# An antibody Fv against an AsnC-family transcriptional regulator

The surface covered by this antibody lay near the C-terminus of its target, an AsnC-family transcriptional regulator from Bacillota. There a helix led through a short loop into a strand, presenting a mixture of hydrophobic, charged and small polar side chains.

The target sequence was: MDHIDKEIIKILEQNGRVSHEEIAKRLHLSRPAIHKRIENLEQEGIITGYKALIDWRKVTPCIRCLIFLKINGSYFAKIAEEIAGLDMDGVVVEECHRLAGEWCVLLKTRISSPEDTTKILDRVWKFDGIIETSTTFVIDTVL

The starting heavy and light variable domains were: VH: QVQLVQSGAEVKKPGSSVKVSCKASGGTLGGHPISWVRQAPGQGLEWMGGIVALLGEINYAQKFQGRVTITADESSAYMELSSLRSEDTAVYYCATGRSNRAYNPLHYWGQGTLVTVSS VL: DIQMTQSPSTLSASVGDRVTITCRASQNIGKIVAWYQQKPGKAPNLLIYKAYLLVTGVPSRFSGSGSGTEFTLTISSLQPDDLATYYCQQFYELPTFGQGTKVEVK

Structure prediction before any mutation:
Amino acid sequence: MDHIDKEIIKILEQNGRVSHEEIAKRLHLSRPAIHKRIENLEQEGIITGYKALIDWRKVTPCIRCLIFLKINGSYFAKIAEEIAGLDMDGVVVEECHRLAGEWCVLLKTRISSPEDTTKILDRVWKFDGIIETSTTFVIDTVL
Amino acid sequence: QVQLVQSGAEVKKPGSSVKVSCKASGGTLGGHPISWVRQAPGQGLEWMGGIVALLGEINYAQKFQGRVTITADESSAYMELSSLRSEDTAVYYCATGRSNRAYNPLHYWGQGTLVTVSS
Amino acid sequence: DIQMTQSPSTLSASVGDRVTITCRASQNIGKIVAWYQQKPGKAPNLLIYKAYLLVTGVPSRFSGSGSGTEFTLTISSLQPDDLATYYCQQFYELPTFGQGTKVEVK
């Protein structure tokens, strides 16, 4: 990956809908050259996909809930499968991260109401390998 | 390492109400779950109810539904038991777990509050 | 409500004995059980939760086992400090306690 590829990535990171023609203009390259580079970045898994950034509060009332899990580490793969298979009204798991330190897993969720956290917590406590949970809500997002 | 400090012992007449308070020694409960457990003299432990202020959730044991009211503010939790009878003579404990969850193992306990109901 | 039934109600044992207390749930609760120790005039202390997880600072002679409806608290070698009443508790749904097991000196 060269300097041109890094510049393409910076442009797309700011606006994933920018045309290849506009990128070519900015970088002083041909449109086919930009197309080929982007195609390669996608095929190599450097660009993993594109999606809309959504302000879900304008779509439907919701809040973000953060759930930290303390687990027996040997159970991580099973717990990750259980989380990937969750299907619950009023709860969407947006991200699941393995953490270093005291807390082992972070779930970033979008919920319809604070009471819906009971649904996911009750399910999580039934997983093998769960030792403890800690829950908090995002009340403001600064960046 | 939470310390829970409860209000002092009370003597009550049948038919009256009692309100027991529970305060975290650090000055704030911070939305932490609080359970209330009682123990009559020579008897076992009995879970009465609990509050998880962060989740907006209050739960009562069926036996106490309609007589117990559990509330909390930033620094304290409260349990009020109405229509007192002699059978309500007990030590009343507040207790908490580590999880922001309605039903927890109870890691930390208050010192207990003796409530005596006598005519 | 889920009923928790302990046995025995009273247990007489000598220092050094292996002590076993059992708790039966009225329905399958997985491993969602806790064990408490209570000495006279004091609040209970949590010993074990999730059937087998030992609380930090609890002596290793205490252990727990079981799943489903049958649960066991074991003291591998009874010490004088272990003379107390022991309670199981489910936290699968609205919590309930067993009736207690008093451990006495034989």

Every effect on binding described here was predicted by computer, as was every structure, and none was measured. Each candidate was made from the best design so far, called the parent, and compared with it. Residues are numbered sequentially along each chain, without an antibody numbering scheme.

## The binding loops and neighbouring framework

The first candidate carried heavy-chain Arg98Lys, in CDR-H3. The starting antibody could not be placed reliably on the target, so the arginine's partners were unknown. Predicted affinity decreased, and the parent was kept. The mutant's placement was just as uncertain. Since both residues are positively charged, the result suggested that arginine's length or flat guanidinium group mattered.

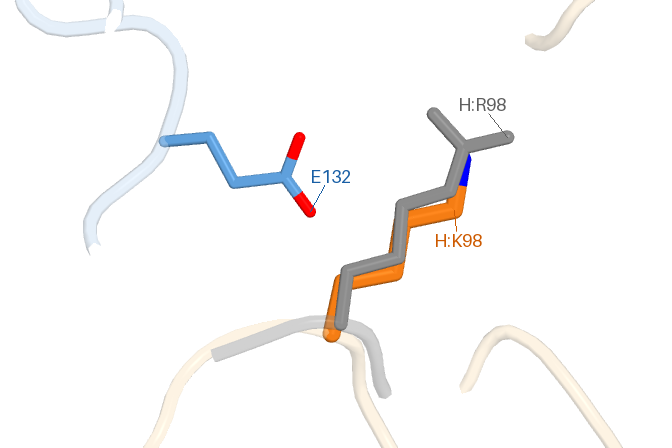
Heavy-chain Arg98Lys is shown near target Glu132, with the old side chain in gray, the new one in orange and the target in blue. The close-ups each come from a single predicted structure, whose polar contacts are dashed; the discussion ignores those that don't recur across predictions.

Heavy-chain Leu55Glu put a negative charge into CDR-H2, replacing a hydrophobic residue whose contacts were also undefined. This candidate scored below the parent and was dropped. It gave no dependable binding geometry, although a carboxylate would be costly if this position needed to shed water against the target.

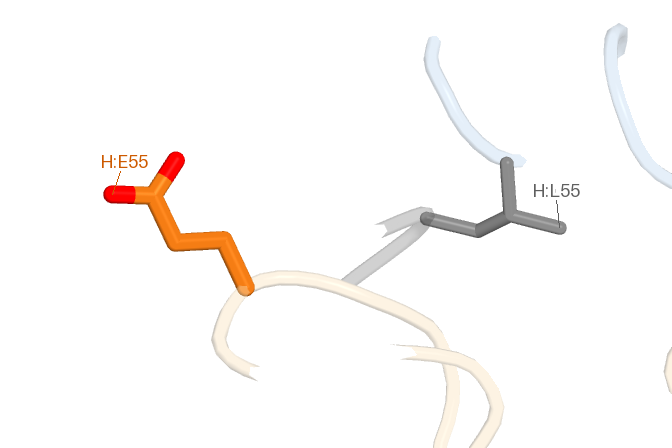
Heavy-chain Leu55Glu is shown with the parent superimposed on the candidate's pose and no target residue close enough to draw.

Light-chain Lys50Asp reversed a charge in CDR-L2, where the lysine had no assignable partner. Predicted affinity was lower, so lysine stayed. The long, positive side chain may have offered something that a short acid could not, but there was no trustworthy structure to show what.

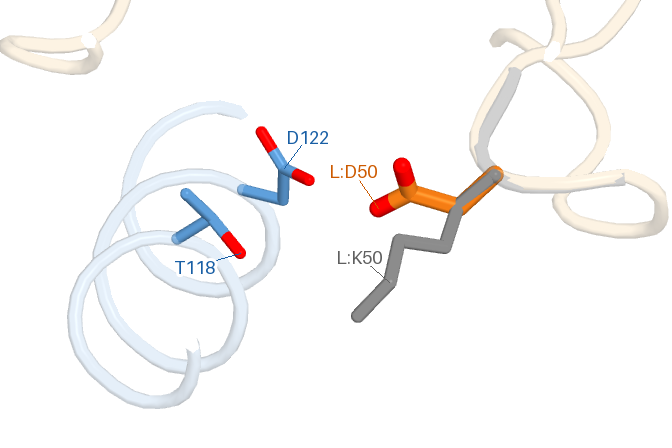
Light-chain Lys50Asp is shown with target Thr118 and Asp122, the parent being overlaid on the candidate's pose.

Heavy-chain Ser99Gly removed a small CDR-H3 side chain, again one with unknown contacts. The mutation was predicted to destabilize the complex and was set aside. The antibody's position remained unresolved. Losing the hydroxyl and making the loop more flexible were both possible causes.

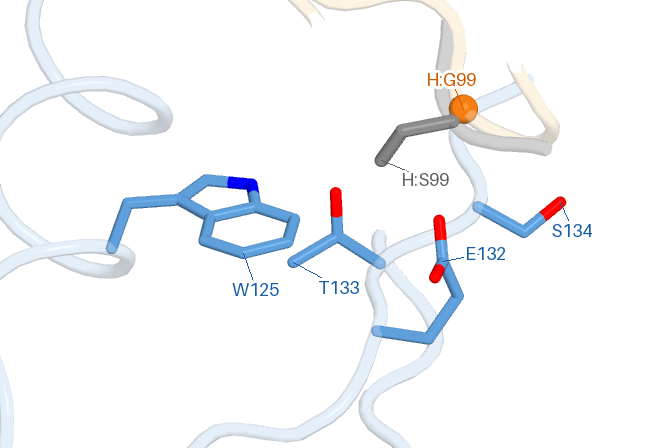
Heavy-chain Ser99Gly is shown among target Trp125, Glu132, Thr133 and Ser134.

Light-chain Tyr49Phe took the hydroxyl off a framework residue just before CDR-L2, whose contacts were likewise unknown. Predicted affinity increased, and this candidate became the parent. The antibody could now be placed with some confidence, with the phenylalanine resting against target Ile131. A purely hydrocarbon ring probably suited that nonpolar neighbour, though the tyrosine's position was too uncertain for a direct comparison.

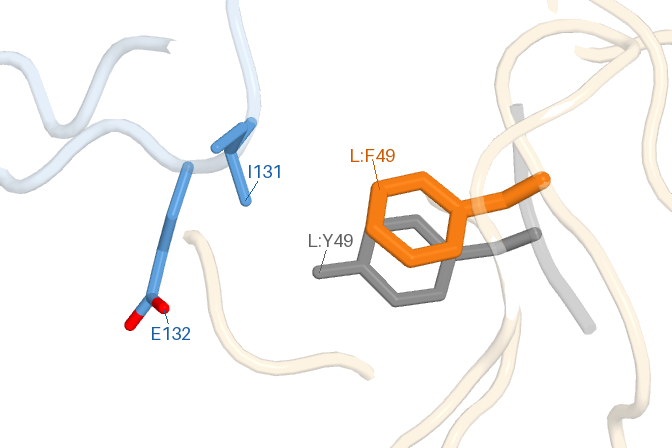
Light-chain Tyr49Phe is shown beside target Ile131 and Glu132.

## Between the target's helix and strand

Heavy-chain Leu55Phe enlarged a CDR-H2 residue that, in the new parent, lay against target Thr117 in the helix and Phe137 in the strand. The candidate scored above the parent and replaced it. The ring kept those contacts and also reached target Leu121 and Thr135. Together with the earlier glutamate result, this suggested a largely nonpolar patch that disfavored an acid and was filled more completely by phenylalanine than by leucine.

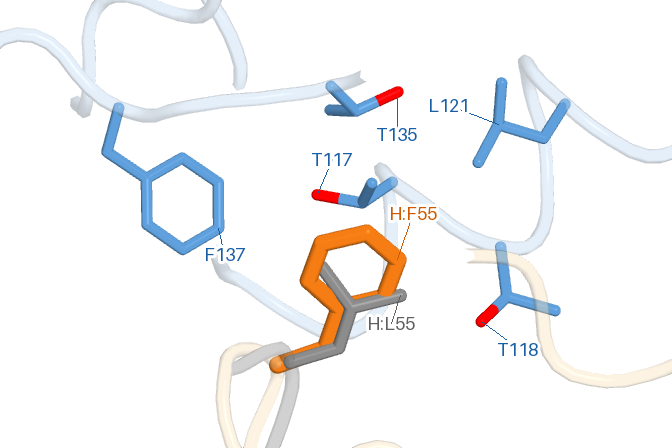
Heavy-chain Leu55Phe is shown with target Thr117, Thr118, Leu121, Thr135 and Phe137.

Heavy-chain Arg101Tyr changed a CDR-H3 residue that leaned on target Leu121 and Trp125 and formed a salt bridge with target Asp122. Predicted affinity was higher, and the mutation was carried forward. Tyrosine packed against the same helix residues, including Asp122, to which it now made a hydrogen bond. Elsewhere, a backbone hydrogen bond appeared between light-chain Tyr92 and target Lys126. The rigid ring may have covered the hydrophobic surface better while the residue still offered the aspartate a polar partner, making the salt bridge dispensable.

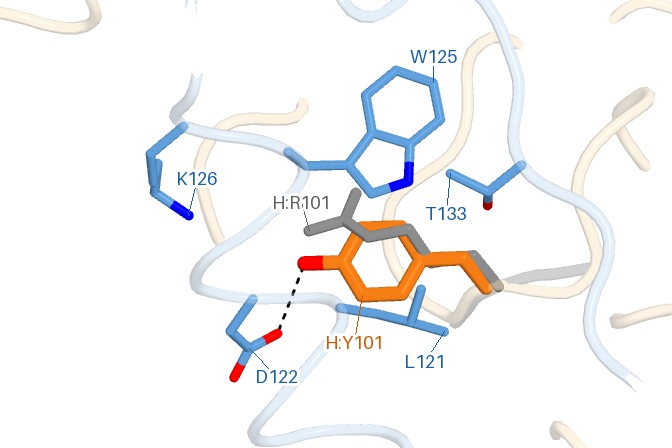
Heavy-chain Arg101Tyr is shown with target Leu121, Asp122, Trp125, Lys126 and Thr133.

## The start of the strand

Light-chain Leu53Met altered a CDR-L2 residue in contact with target Ile131. Predicted affinity was essentially unchanged, and leucine was retained. Methionine still touched Ile131 and extended to target Gly129. Any benefit from that reach may have been offset by the cost of ordering a more flexible side chain.

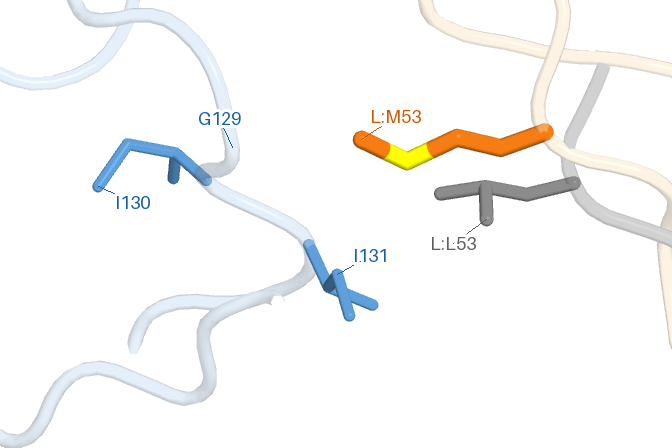
Light-chain Leu53Met is shown near target Gly129, Ile130 and Ile131.

Heavy-chain Ser99Thr added a methyl group to a serine that sat against target Thr133 and hydrogen-bonded to its backbone. Predicted affinity decreased sharply, and the parent stood. The antibody no longer had a reliable position on the target. Threonine keeps a hydroxyl, but its branch may have crowded the strand or distorted CDR-H3. As glycine had also scored lower, the position seemed to need a side chain that was both polar and very small.

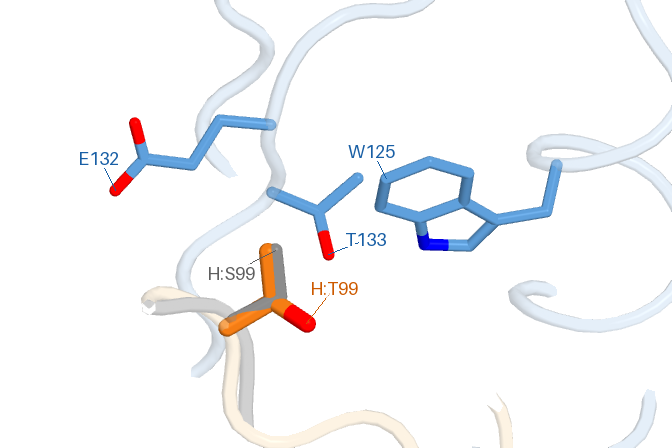
Heavy-chain Ser99Thr is shown with target Trp125, Glu132 and Thr133.

## Around the ends of the helix

Heavy-chain Gly56Arg introduced a long, positive side chain where CDR-H2 only grazed target Glu115. The candidate scored about level with the parent and was not adopted. Arginine lay against target Pro114 and Glu115 but formed no salt bridge. At this rim of the site, the added contact probably did little more than pay for restraining the side chain.

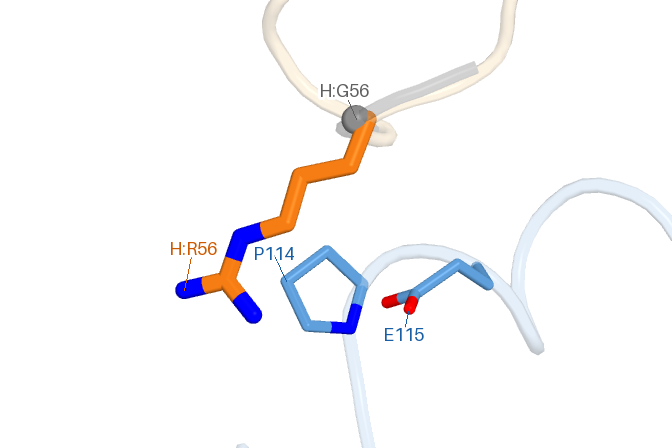
Heavy-chain Gly56Arg is shown next to target Pro114 and Glu115.

Light-chain Lys50Tyr replaced a lysine that hydrogen-bonded to the backbone of target Ile130, in the loop after the helix. The mutation was predicted to destabilize the complex severely and was discarded. No dependable placement survived. Lysine's slender chain and charged tip are well suited to reaching backbone carbonyl oxygens, which could explain why neither a bulky tyrosine nor the earlier aspartate could stand in for it.

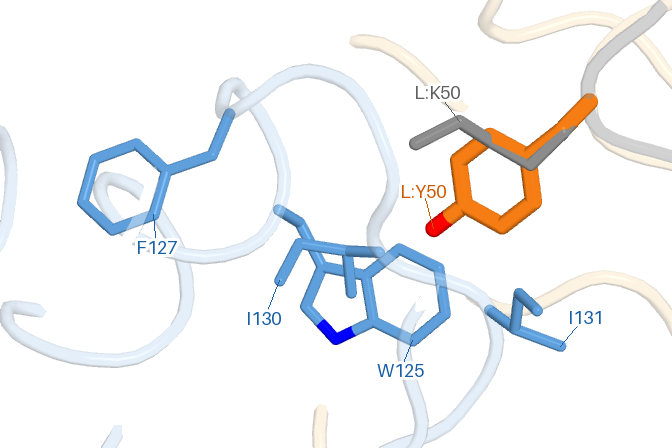
Light-chain Lys50Tyr is shown with the candidate overlaid on the parent's pose, beside target Trp125, Phe127, Ile130 and Ile131.

## CDR-H1, CDR-H3 and CDR-L3

Heavy-chain Pro33Ala changed a CDR-H1 residue that made no consistent contact with the target. Predicted affinity increased, making this candidate the parent. Alanine made no consistent contact either, but heavy-chain Pro105 in CDR-H3 now met target Trp125. The contacts at the mutated position did not explain the gain. Removing proline's ring may have let the neighbouring loops settle differently.

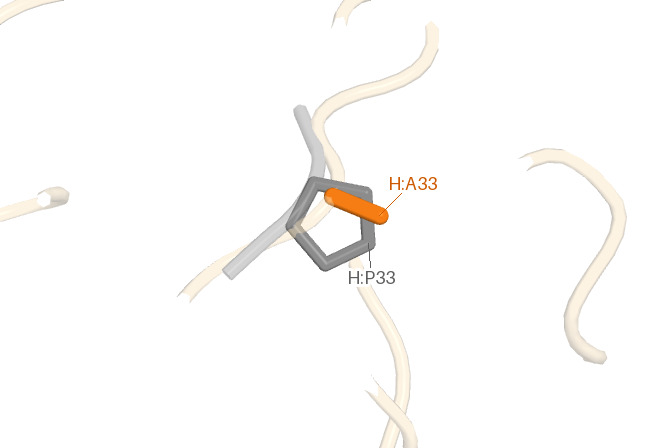
Heavy-chain Pro33Ala is shown with no target residue near enough to be drawn.

Heavy-chain Asn100Asp put a charge on a CDR-H3 residue that touched target Thr135 and hydrogen-bonded to its backbone. Predicted affinity stayed about the same, so asparagine remained. Aspartate kept that bond, added hydrogen bonds to target Thr133 and Thr135, paired its backbone with that of Thr133 and touched target Ser134. Meanwhile, heavy-chain Ser99 shifted its packing from target Thr133 to Trp125, heavy-chain Pro105 left that tryptophan, and light-chain Lys50 lost its bond to target Ile130. The local gains appeared to be cancelled by losses elsewhere.

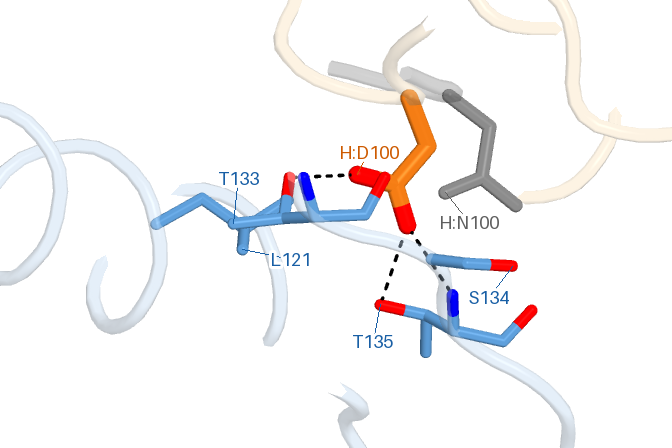
Heavy-chain Asn100Asp is shown with target Leu121, Thr133, Ser134 and Thr135.

Light-chain Tyr92Glu replaced a CDR-L3 residue that lay along target Lys126 and shared a backbone hydrogen bond with it. This candidate scored below the parent and was not kept. Glutamate formed a salt bridge with that lysine, and light-chain Lys31 formed another with target Asp128. However, the tyrosine's contacts were gone, as was the bond from light-chain Lys50 to target Ile130. Salt bridges at a protein surface compete with water, and these probably returned less than was given up.

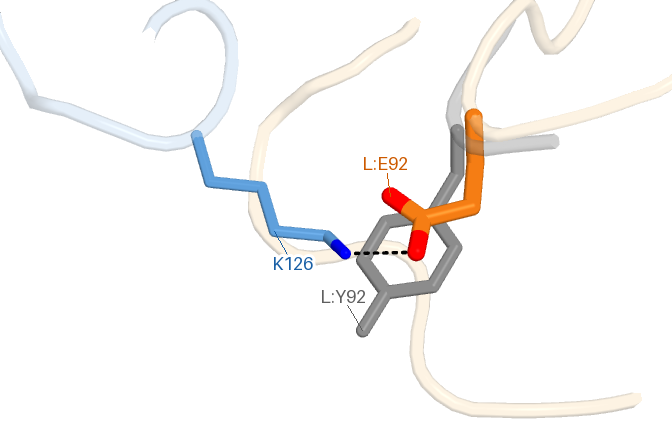
Light-chain Tyr92Glu is shown beside target Lys126.

## The interface as a whole

The best design combined heavy-chain Pro33Ala/Leu55Phe/Arg101Tyr with light-chain Tyr49Phe. It scored far above the starting antibody, although its interface was predicted with only moderate confidence.

Its sequence was: VH: QVQLVQSGAEVKKPGSSVKVSCKASGGTLGGHAISWVRQAPGQGLEWMGGIVALFGEINYAQKFQGRVTITADESSAYMELSSLRSEDTAVYYCATGRSNYAYNPLHYWGQGTLVTVSS VL: DIQMTQSPSTLSASVGDRVTITCRASQNIGKIVAWYQQKPGKAPNLLIFKAYLLVTGVPSRFSGSGSGTEFTLTISSLQPDDLATYYCQQFYELPTFGQGTKVEVK

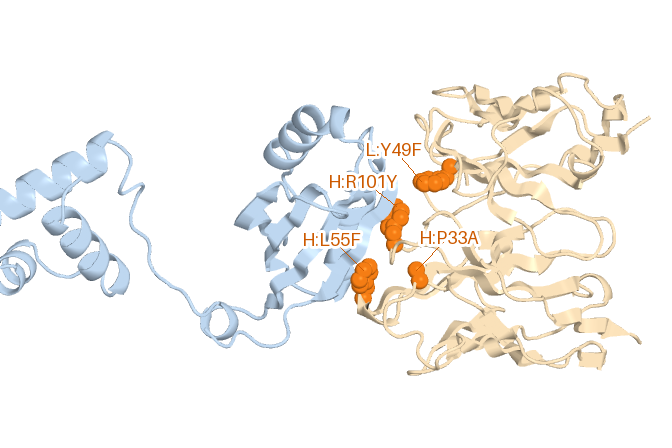
The whole complex is shown with the target in pale blue, the antibody in pale orange and the side chains that differ from the start as orange spheres.

The predictions favored aromatic side chains over the target's hydrophobic patches. Heavy-chain Phe55 spanned helix and strand, while its neighbour Leu54 also touched target Phe137. Heavy-chain Tyr101 covered target Leu121 and Trp125 while bonding to Asp122, and light-chain Phe49 met target Ile131. Heavy-chain Pro105 and light-chain Phe91 added packing around target Trp125, and light-chain Ile32 and Tyr92 lay against target Lys126. Away from direct contact, alanine was preferred to proline at heavy-chain position 33.

They also favored closely fitted polar residues facing the target's backbone. Heavy-chain Ser99 bonded to target Thr133, and light-chain Lys50 reached the backbone of target Trp125, Phe127 and Ile130 in the best design. Heavy-chain position 100 bonded to the backbone of target Thr135 as either asparagine or aspartate. Heavy-chain Arg98, against target Glu132, was preferred to lysine, while the hydrogen bond from heavy-chain Glu57 to target Thr118 went untested.

Longer side chains at heavy-chain position 56 and light-chain position 53 brought no predicted benefit, and acids were disfavored at heavy-chain position 55 and light-chain positions 50 and 92. Above all, the predictions argued against adding bulk at heavy-chain Ser99 or light-chain Lys50, where the antibody met the target's backbone.